# Fitting a minibinder to the helical face of a response regulator

The surface covered by the binder was made mostly of helices, with a hydrophobic patch bordered by charged side chains. It belonged to a response regulator from Flavobacteriaceae, and a 79-residue minibinder lay across it with a sheet of strands.

Target sequence: MGKIAIIDDNLFFRKITFHLLKKTGVTEDNILMFENGKEAFEYIIKNIKNKNLLPELILLDLNMPIVTGWKFLSLFRIVNEKHNYNPQIYILTSSVDHKDISRAKSIHEVNGYLIKPIKTNDLNDLLKKSELKINVPE

Starting binder: FNEEDAEEERFPELGEDGGPSVRVIIRAPDVLVVLYFYPLKDSAEVFIIRNGRLDILNVEAKSPDEGVRKAKKYVRENQ

Predicted structure:
Amino acid sequence: MGKIAIIDDNLFFRKITFHLLKKTGVTEDNILMFENGKEAFEYIIKNIKNKNLLPELILLDLNMPIVTGWKFLSLFRIVNEKHNYNPQIYILTSSVDHKDISRAKSIHEVNGYLIKPIKTNDLNDLLKKSELKINVPE
Amino acid sequence: FNEEDAEEERFPELGEDGGPSVRVIIRAPDVLVVLYFYPLKDSAEVFIIRNGRLDILNVEAKSPDEGVRKAKKYVRENQ
């Protein structure tokens, strides 16, 4: 069973994404929600040796307090250098800034850039690409 | 721990002014310490990863070496 992490400091968007994931057939137990990059990062490092607890898909906001999405990605690369953990990471953000989009494209660990709120079709496509062991409506 | 043994990386994707310089100060089985040095701000962020926790230290530093010294002192004093 694959886990999906939502990392977003905005409660409204976090709940919308959570609801859409449940509509696609993802069970609630497989959805991890974090309010910032520090909280999410700590979860990952606590569980780095137990892949069953790690998210296979990460939906990452950029603009967050404490540890931003950019800082999360930088730290993740450094920590993960010695671990065999390769999640799908999608930036899901309100930013339409061309500089943010260009930066995301330059980062090897980032699999895509999506604008909030996420749409059902985009989420379904993303879940299929991530090969998660869940019932995904066709 | 000295600068000559650590590989310095730049992370332009962090944005401003070519991004911070980044060094892994300590890499041990139970602790990882990473320094982000911001030359235009005379400052460093130190990320201390141990016991499943991420601690963040912000220091004034005019050089990466000063940042490293302060980070190592903090880690020794806060084991």

All structures and binding outcomes here came from computation, and none was measured. Each candidate carried several swaps in the binder and was compared with the baseline, the best design up to that point.

## The charged rim and the edges of the sheet

The first candidate had tyrosine in place of Glu13, arginine in place of Leu32, aspartate in place of Glu45 and tyrosine in place of Phe47. Computed binding hardly moved. The binder shifted and gave up salt bridges from Glu13 to the target's Arg77 and from Glu45 to its Lys71, while Arg32 sat near the like charge of the target's Lys82. Tyr47 preserved the ring contact with the target's Lys71 and Leu75, and fresh packing elsewhere may have offset the losses.

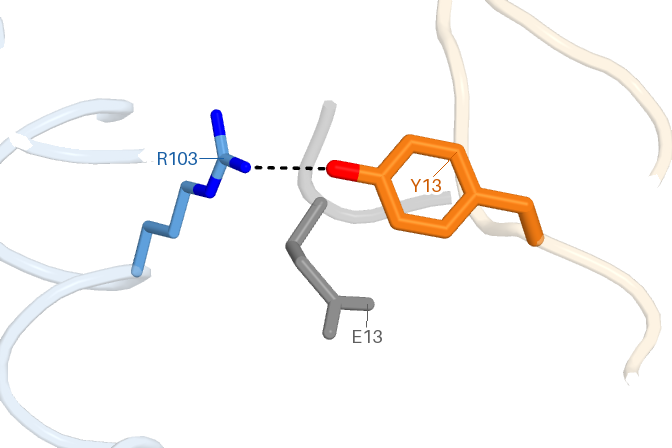
Tyrosine in place of Glu13 near the target's Arg103, with the old side chain gray, the new one orange and target residues blue. Only one of the repeated predictions is pictured each time, with dashes for its possible hydrogen bonds; a bond that most other predictions lack is treated as absent in the text.

Phenylalanine in place of Glu13, lysine in place of Glu45 and lysine in place of Ile56 also left computed binding about level. The same salt bridges disappeared, suggesting that neither was essential. In the shifted pose, Lys56 hydrogen-bonded to the backbone of the target's Ile66, and the binder's Glu16 paired with the target's Lys71.

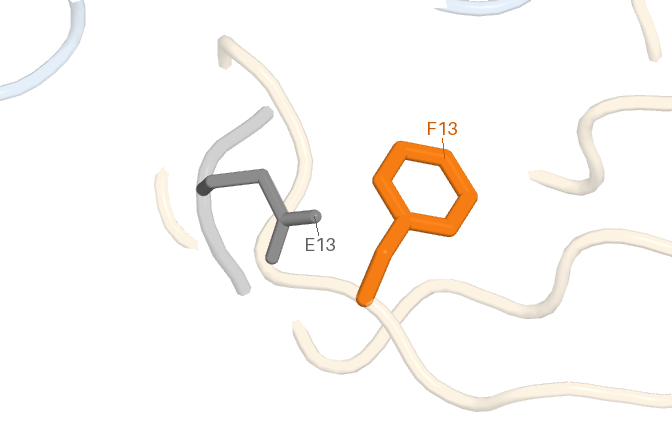
Phenylalanine in place of Glu13, with no target residue close enough to draw.

With glutamine in place of Phe11, tryptophan in place of Pro12, isoleucine in place of Leu32 and asparagine in place of Leu54, computed binding fell sharply. Phe11 had rested against the target's Ser74, Arg77 and Ile78, whereas glutamine only grazed Arg77. On the fifth strand, Asn54 lost leucine's contacts with the target's Lys38. Trading hydrophobic side chains for polar ones at both sites was a plausible cause.

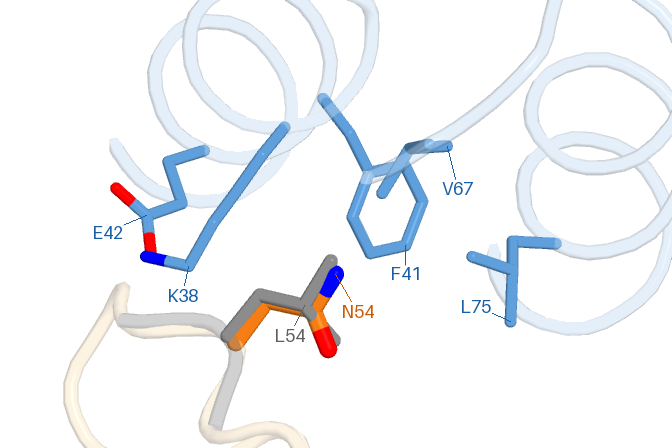
Asparagine in place of Leu54 among the target's Lys38, Phe41 and Glu42.

Isoleucine in place of Arg27, leucine in place of Tyr36, valine in place of Glu45 and methionine in place of Leu54 were expected to hurt badly. No reliable complex emerged, so the new contacts were unknown. The swaps removed the charges that had paired with the target's Glu81 and Lys71, along with the ring that had covered its Ser74 and Leu75.

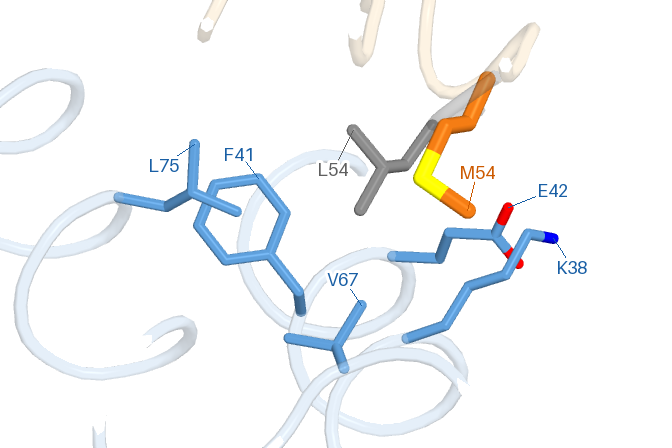
Methionine in place of Leu54, overlaid on the earlier pose beside the target's Lys38, Phe41 and Glu42.

The next candidate carried leucine in place of Phe11, valine in place of Phe47 and arginine in place of Ile56. Computed binding went down, and the binder docked differently. Val47 no longer lay against the target's Lys71 and Leu75, perhaps because it lacked the ring's reach. Arg56 formed a salt bridge with the target's Glu42 but also approached its positively charged Lys38.

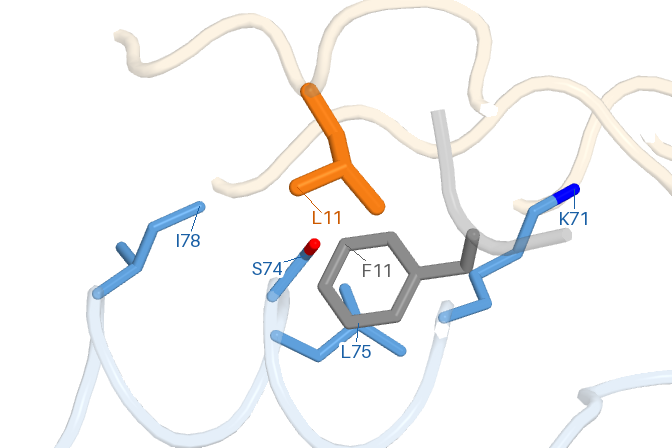
Leucine in place of Phe11 near the target's Lys71, Ser74, Leu75 and Ile78.

Aspartate in place of Glu13, alanine in place of Val24, lysine in place of Arg27 and phenylalanine in place of Leu54 lowered computed binding. Lys27 kept the salt bridge to the target's Glu81, but the shorter Asp13 lost the one to Arg77. Phe54 reached further, to the target's Val67 and Leu75, while the binder's Tyr36 lost packing against Ser74 and Leu75. More contact at one position did not ensure a better fit overall.

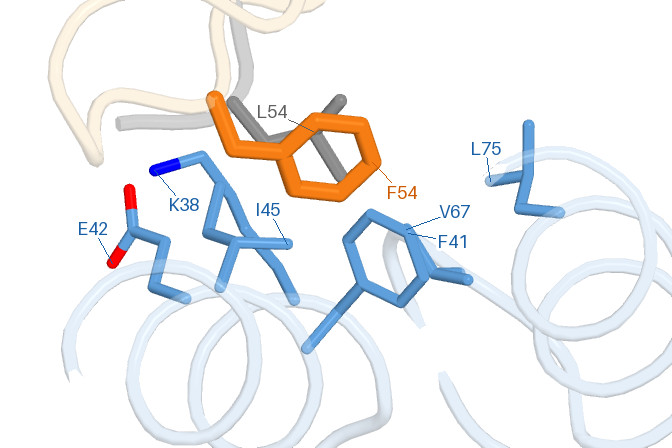
Phenylalanine in place of Leu54 among the target's Lys38, Phe41, Glu42, Val67 and Leu75.

## The central strands and the target's hydrophobic patch

Serine in place of Gly15, leucine in place of Val24 and asparagine in place of Leu32 made little difference to computed binding. None of the new side chains held a lasting contact, and the packing of Leu32 on the target's Val79 vanished. As the binder shifted, its Glu16 reached the target's Thr68 and Trp70, possibly compensating.

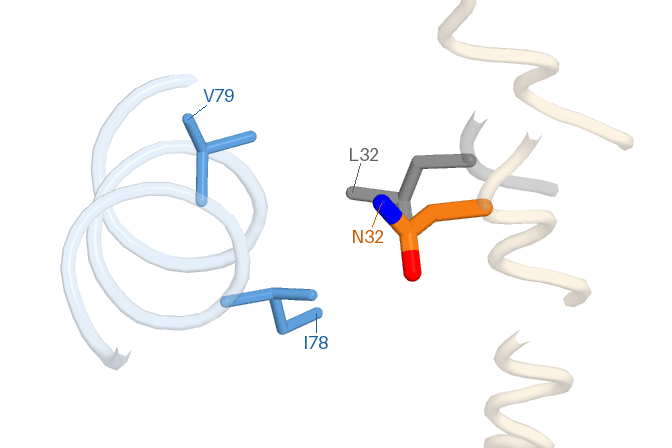
Asparagine in place of Leu32 near the target's Ile78 and Val79.

With tryptophan in place of Arg10, tryptophan in place of Tyr36 and valine in place of Ile56, computed binding went up, and this candidate became the baseline. Trp36 gave up tyrosine's hydrogen bond to the target's Ser74 but laid a broader ring over Lys71, Ser74 and Leu75. The pose shifted, and the binder's loop residue Glu16 engaged the target's Thr68, Trp70 and Lys71. Trp10 stayed clear of the target and Val56 only brushed it, which made Trp36 a likely contributor, though it was never tested alone.

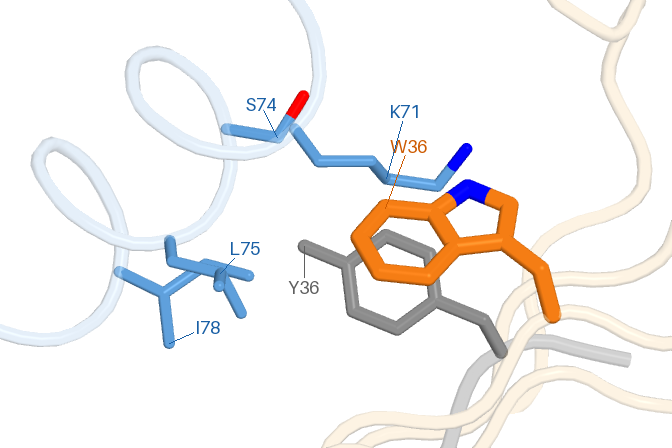
Tryptophan in place of Tyr36 against the target's Lys71, Ser74 and Leu75.

Tryptophan in place of Ile49, histidine in place of Leu54 and leucine in place of Val56 sent computed binding far down, leaving no dependable pose. Ile49 and Leu54 had both rested on the target's Phe41. A bulky ring and a polar ring may have fitted poorly on that shared surface.

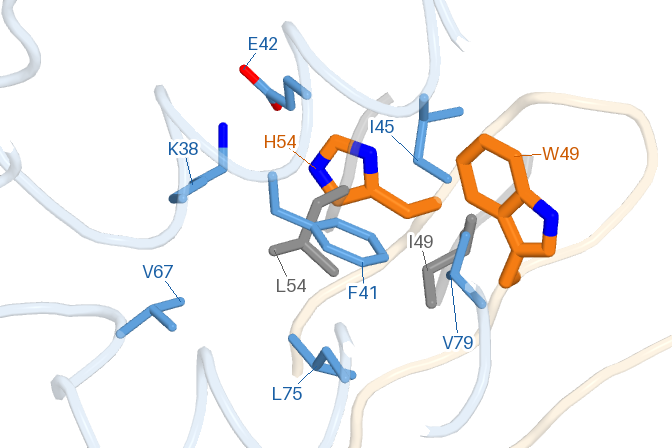
Histidine in place of Leu54 and tryptophan in place of Ile49 near the target's Phe41, Glu42 and Ile45.

A candidate with aspartate in place of Glu16, phenylalanine in place of Arg27 and histidine in place of Phe47 was expected to hurt severely. Its placement was uncertain. The swaps shortened the acid that had reached the target's Lys71, removed the partner of its Glu81 and made the ring over its Leu75 more polar, any of which could have mattered.

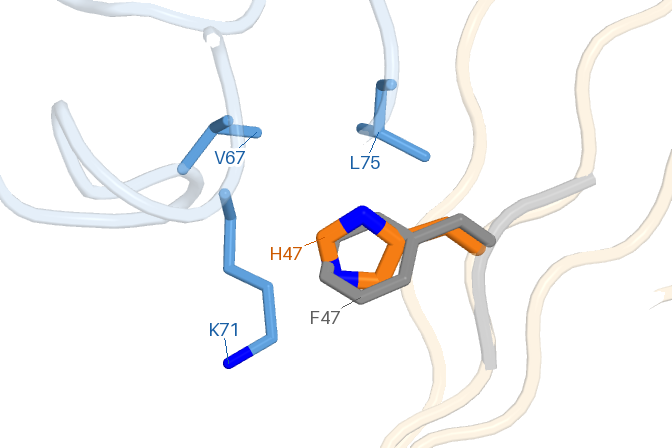
Histidine in place of Phe47, overlaid on the earlier pose near the target's Val67, Lys71 and Leu75.

Valine in place of Trp36, leucine in place of Ile49 and tyrosine in place of Leu54 brought a steep drop in computed binding, again without a trustworthy complex. Valine probably could not cover the stretch from the target's Lys71 to Leu75, and both side chains over its Phe41 changed shape too.

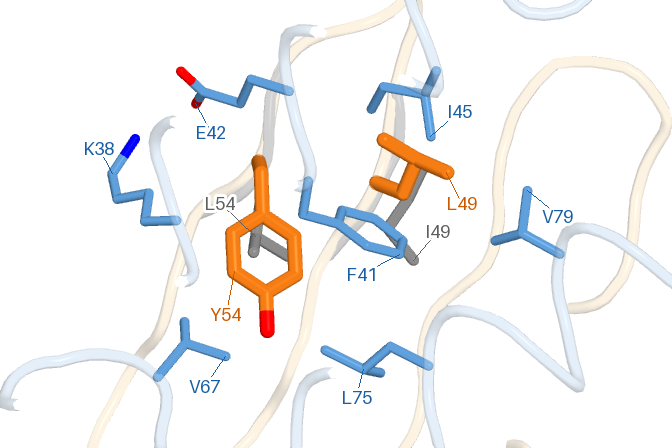
Tyrosine in place of Leu54 and leucine in place of Ile49, overlaid on the earlier pose near the target's Phe41, Glu42 and Ile45.

With methionine in place of Leu32, glutamine in place of Glu45, tryptophan in place of Phe47 and lysine in place of Arg53, computed binding went down heavily. The pose was unresolved. Glutamine could not keep the salt bridge to the target's Lys71, and a larger ring at 47 may have crowded the area it shared with the binder's Trp36.

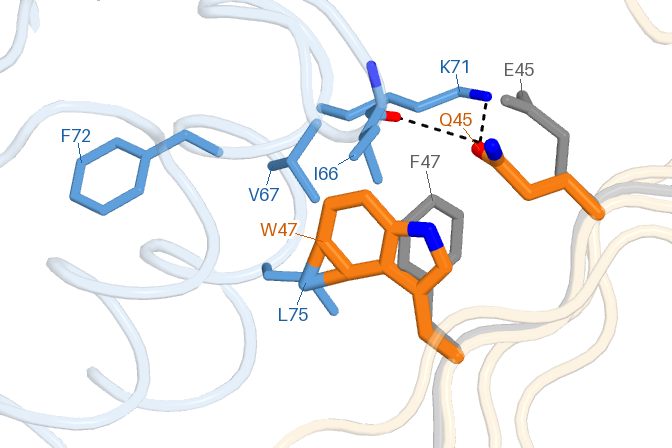
Tryptophan in place of Phe47 and glutamine in place of Glu45 near the target's Val67, Lys71 and Leu75.

Threonine in place of Glu7, valine in place of Ile25 and isoleucine in place of Leu32 raised computed binding, and all three were carried forward. Thr7 lay away from the target. Val25 still rested on the target's Ile78, Ile32 touched it more lightly than leucine had, and the binder's Ile49 gained contact with the target's Val79. The sheet may have seated better, but the contacts explained little of the gain.

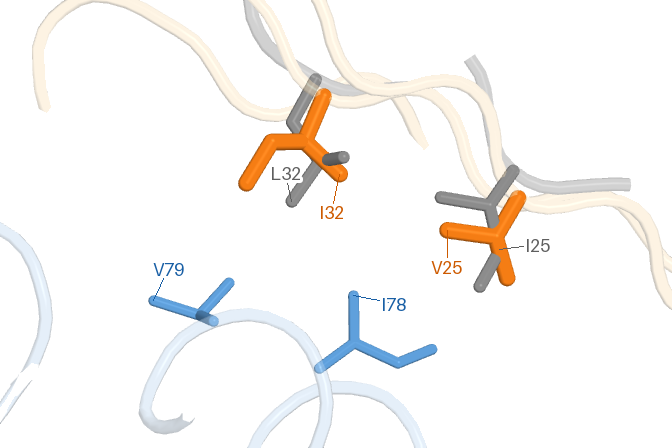
Isoleucine in place of Leu32 and valine in place of Ile25 beside the target's Ile78 and Val79.

## The binder's loop and the flanks of the patch

Glutamine in place of Glu16, tyrosine in place of Trp36, tyrosine in place of Glu45 and leucine in place of Phe47 were expected to hurt greatly. Gln16 left the target's Thr68 and Trp70, and both acids that had paired with its Lys71 were gone. Tyr36 now covered only the target's Lys71, and Leu47 only its Leu75. A new hydrogen bond from Tyr45 to the backbone of the target's Ile66 apparently could not compensate.

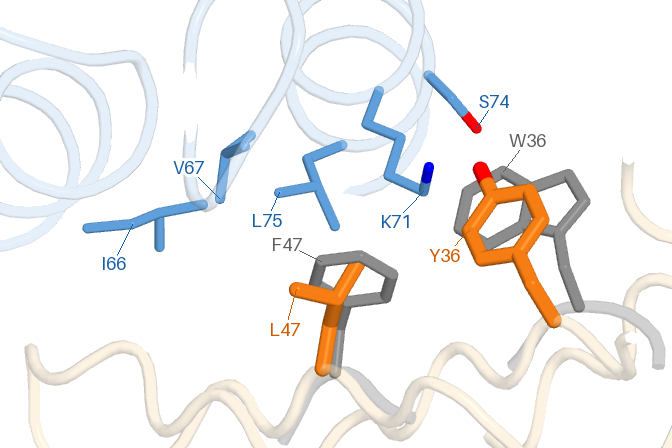
Leucine in place of Phe47 and tyrosine in place of Trp36 near the target's Lys71, Ser74 and Leu75.

With tyrosine in place of Arg27, alanine in place of Val34 and glutamate in place of Val56, computed binding declined. Tyr27 hydrogen-bonded to the target's Glu81 but lost arginine's charge pairing and its bond to the backbone of Ile78. Ala34 scarcely reached the target's Leu75 and Ile78, where valine had fitted closely. These losses seemed to outweigh a new salt bridge from Glu56 to the target's Lys38.

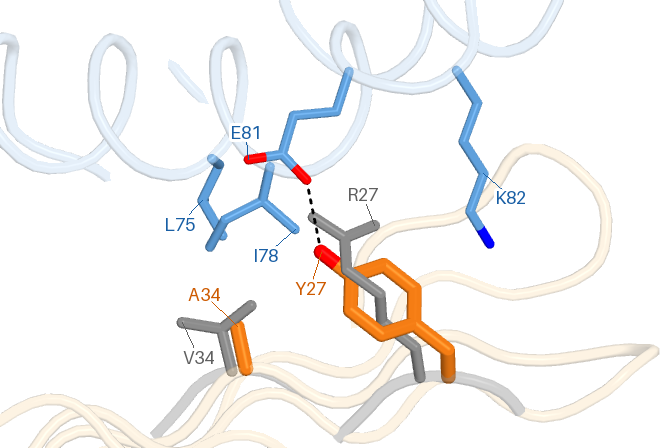
Tyrosine in place of Arg27 and alanine in place of Val34 near the target's Leu75, Ile78, Glu81 and Lys82.

Phenylalanine in place of Glu16, serine in place of Phe47 and phenylalanine in place of Leu54 drove computed binding far down. Phe54 again spread over more of the target. However, Phe16 could form neither the hydrogen bond to the target's Thr68 nor the salt bridge to its Lys71. Ser47 and the binder's Tyr38 also lost hold of that lysine, so its stripped surroundings were a likely cause.

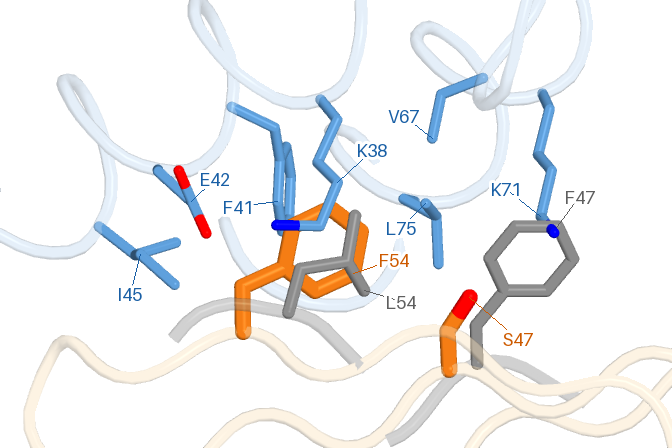
Phenylalanine in place of Leu54 and serine in place of Phe47 near the target's Phe41, Glu42, Lys71 and Leu75.

Lysine in place of Arg23, isoleucine in place of Val25 and alanine in place of Arg53 left computed binding essentially unchanged. Isoleucine met the target's Ile78 as valine had. Both arginines had only skimmed the target, which may explain why they could be spared.

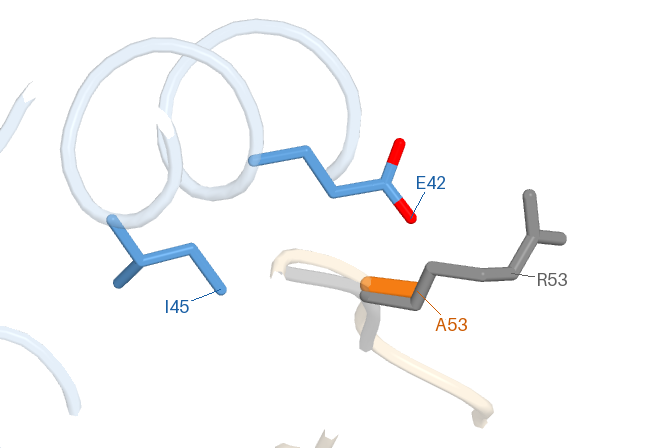
Alanine in place of Arg53 near the target's Glu42 and Ile45.

Another candidate had arginine in place of Phe11, asparagine in place of Pro12, alanine in place of Gly15 and threonine in place of Ser63. These were expected to help, and they joined the baseline. None of the positions held steady contact with the target before or after, Phe11 having lost its early packing. The binder's Arg23 settled against the target's Ile78, but the contacts otherwise left the gain unexplained.

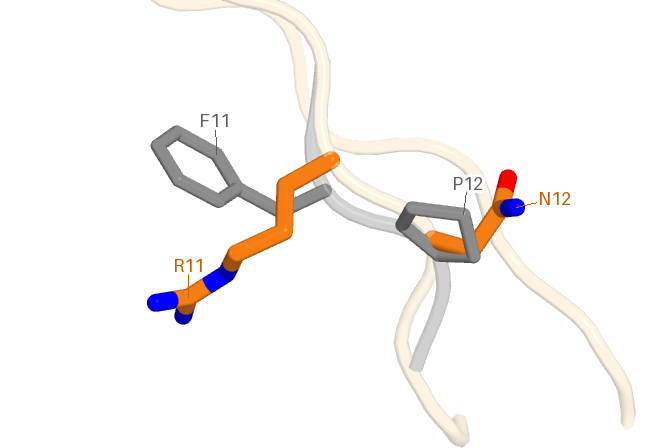
Arginine in place of Phe11 and asparagine in place of Pro12, with no target residue close enough to draw.

With valine in place of Ile32, glutamate in place of Ile49, histidine in place of Arg53 and alanine in place of Leu54, computed binding dropped steeply. Ala54 kept the backbone hydrogen bonds to the target's Lys38 and Glu42 but lost side-chain packing on Lys38 and Phe41. Glu49 put a charge against the target's hydrophobic Phe41 and Ile45. Contacts at 32 and 53 were unchanged, suggesting that the harm arose around Phe41.

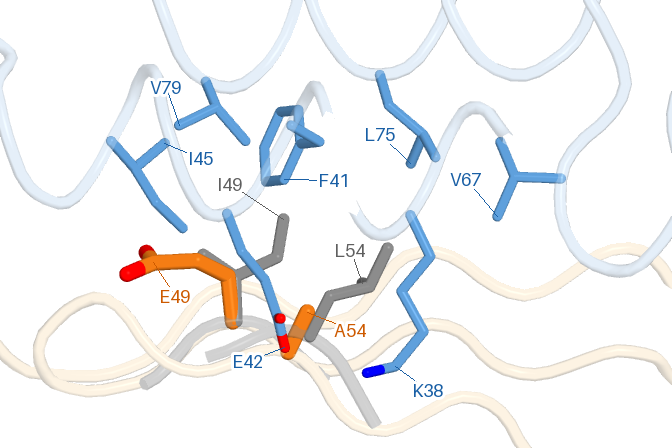
Alanine in place of Leu54 and glutamate in place of Ile49 near the target's Lys38, Phe41, Glu42 and Ile45.

## What this surface asked of a binder

The best design was the baseline that received Arg11, Asn12, Ala15 and Thr63. It also kept Trp10, Trp36 and Val56, along with Thr7, Val25 and Ile32. Its computed binding was far above the start, and its interface was predicted with confidence.

Best binder: FNEEDATEEWRNELAEDGGPSVRVVIRAPDVIVVLWFYPLKDSAEVFIIRNGRLDVLNVEAKTPDEGVRKAKKYVRENQ

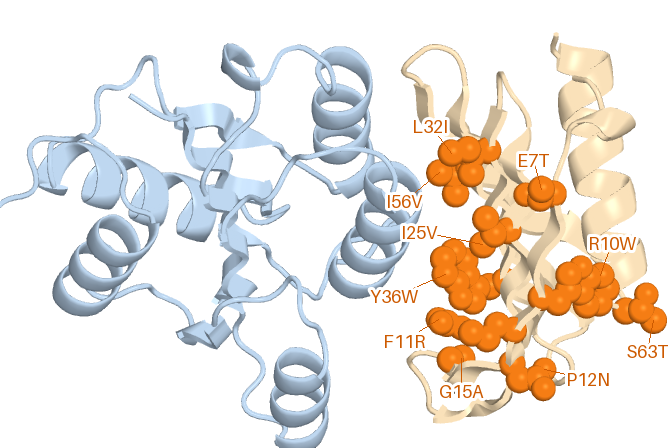
The whole final complex, with the target pale blue, the binder pale orange and side chains that differ from the start as orange spheres.

Because swaps came in groups, these preferences were inferred from patterns. At the center, the predictions favored tryptophan at binder position 36 and phenylalanine at 47, with tyrosine tolerated there once, over the target's Lys71 and Leu75. The binder's Glu16, Tyr38 and Glu45 gave that lysine polar partners, although Glu45 was dispensable early on.

On one flank, the predictions favored Leu54 and Ile49 against the target's Phe41. Every candidate that replaced Leu54 lost computed binding, whether the newcomer was smaller, larger or polar. On the other flank, they favored Arg27 opposite the target's Glu81, with compact hydrophobic side chains at 25 and 34 against its Ile78.

The changes to avoid, as far as the predictions went, were shrinking the central rings, replacing Glu16 or Arg27, and putting polar or bulky groups over the target's Phe41. Binder positions 13, 32 and 53 left more room for variation.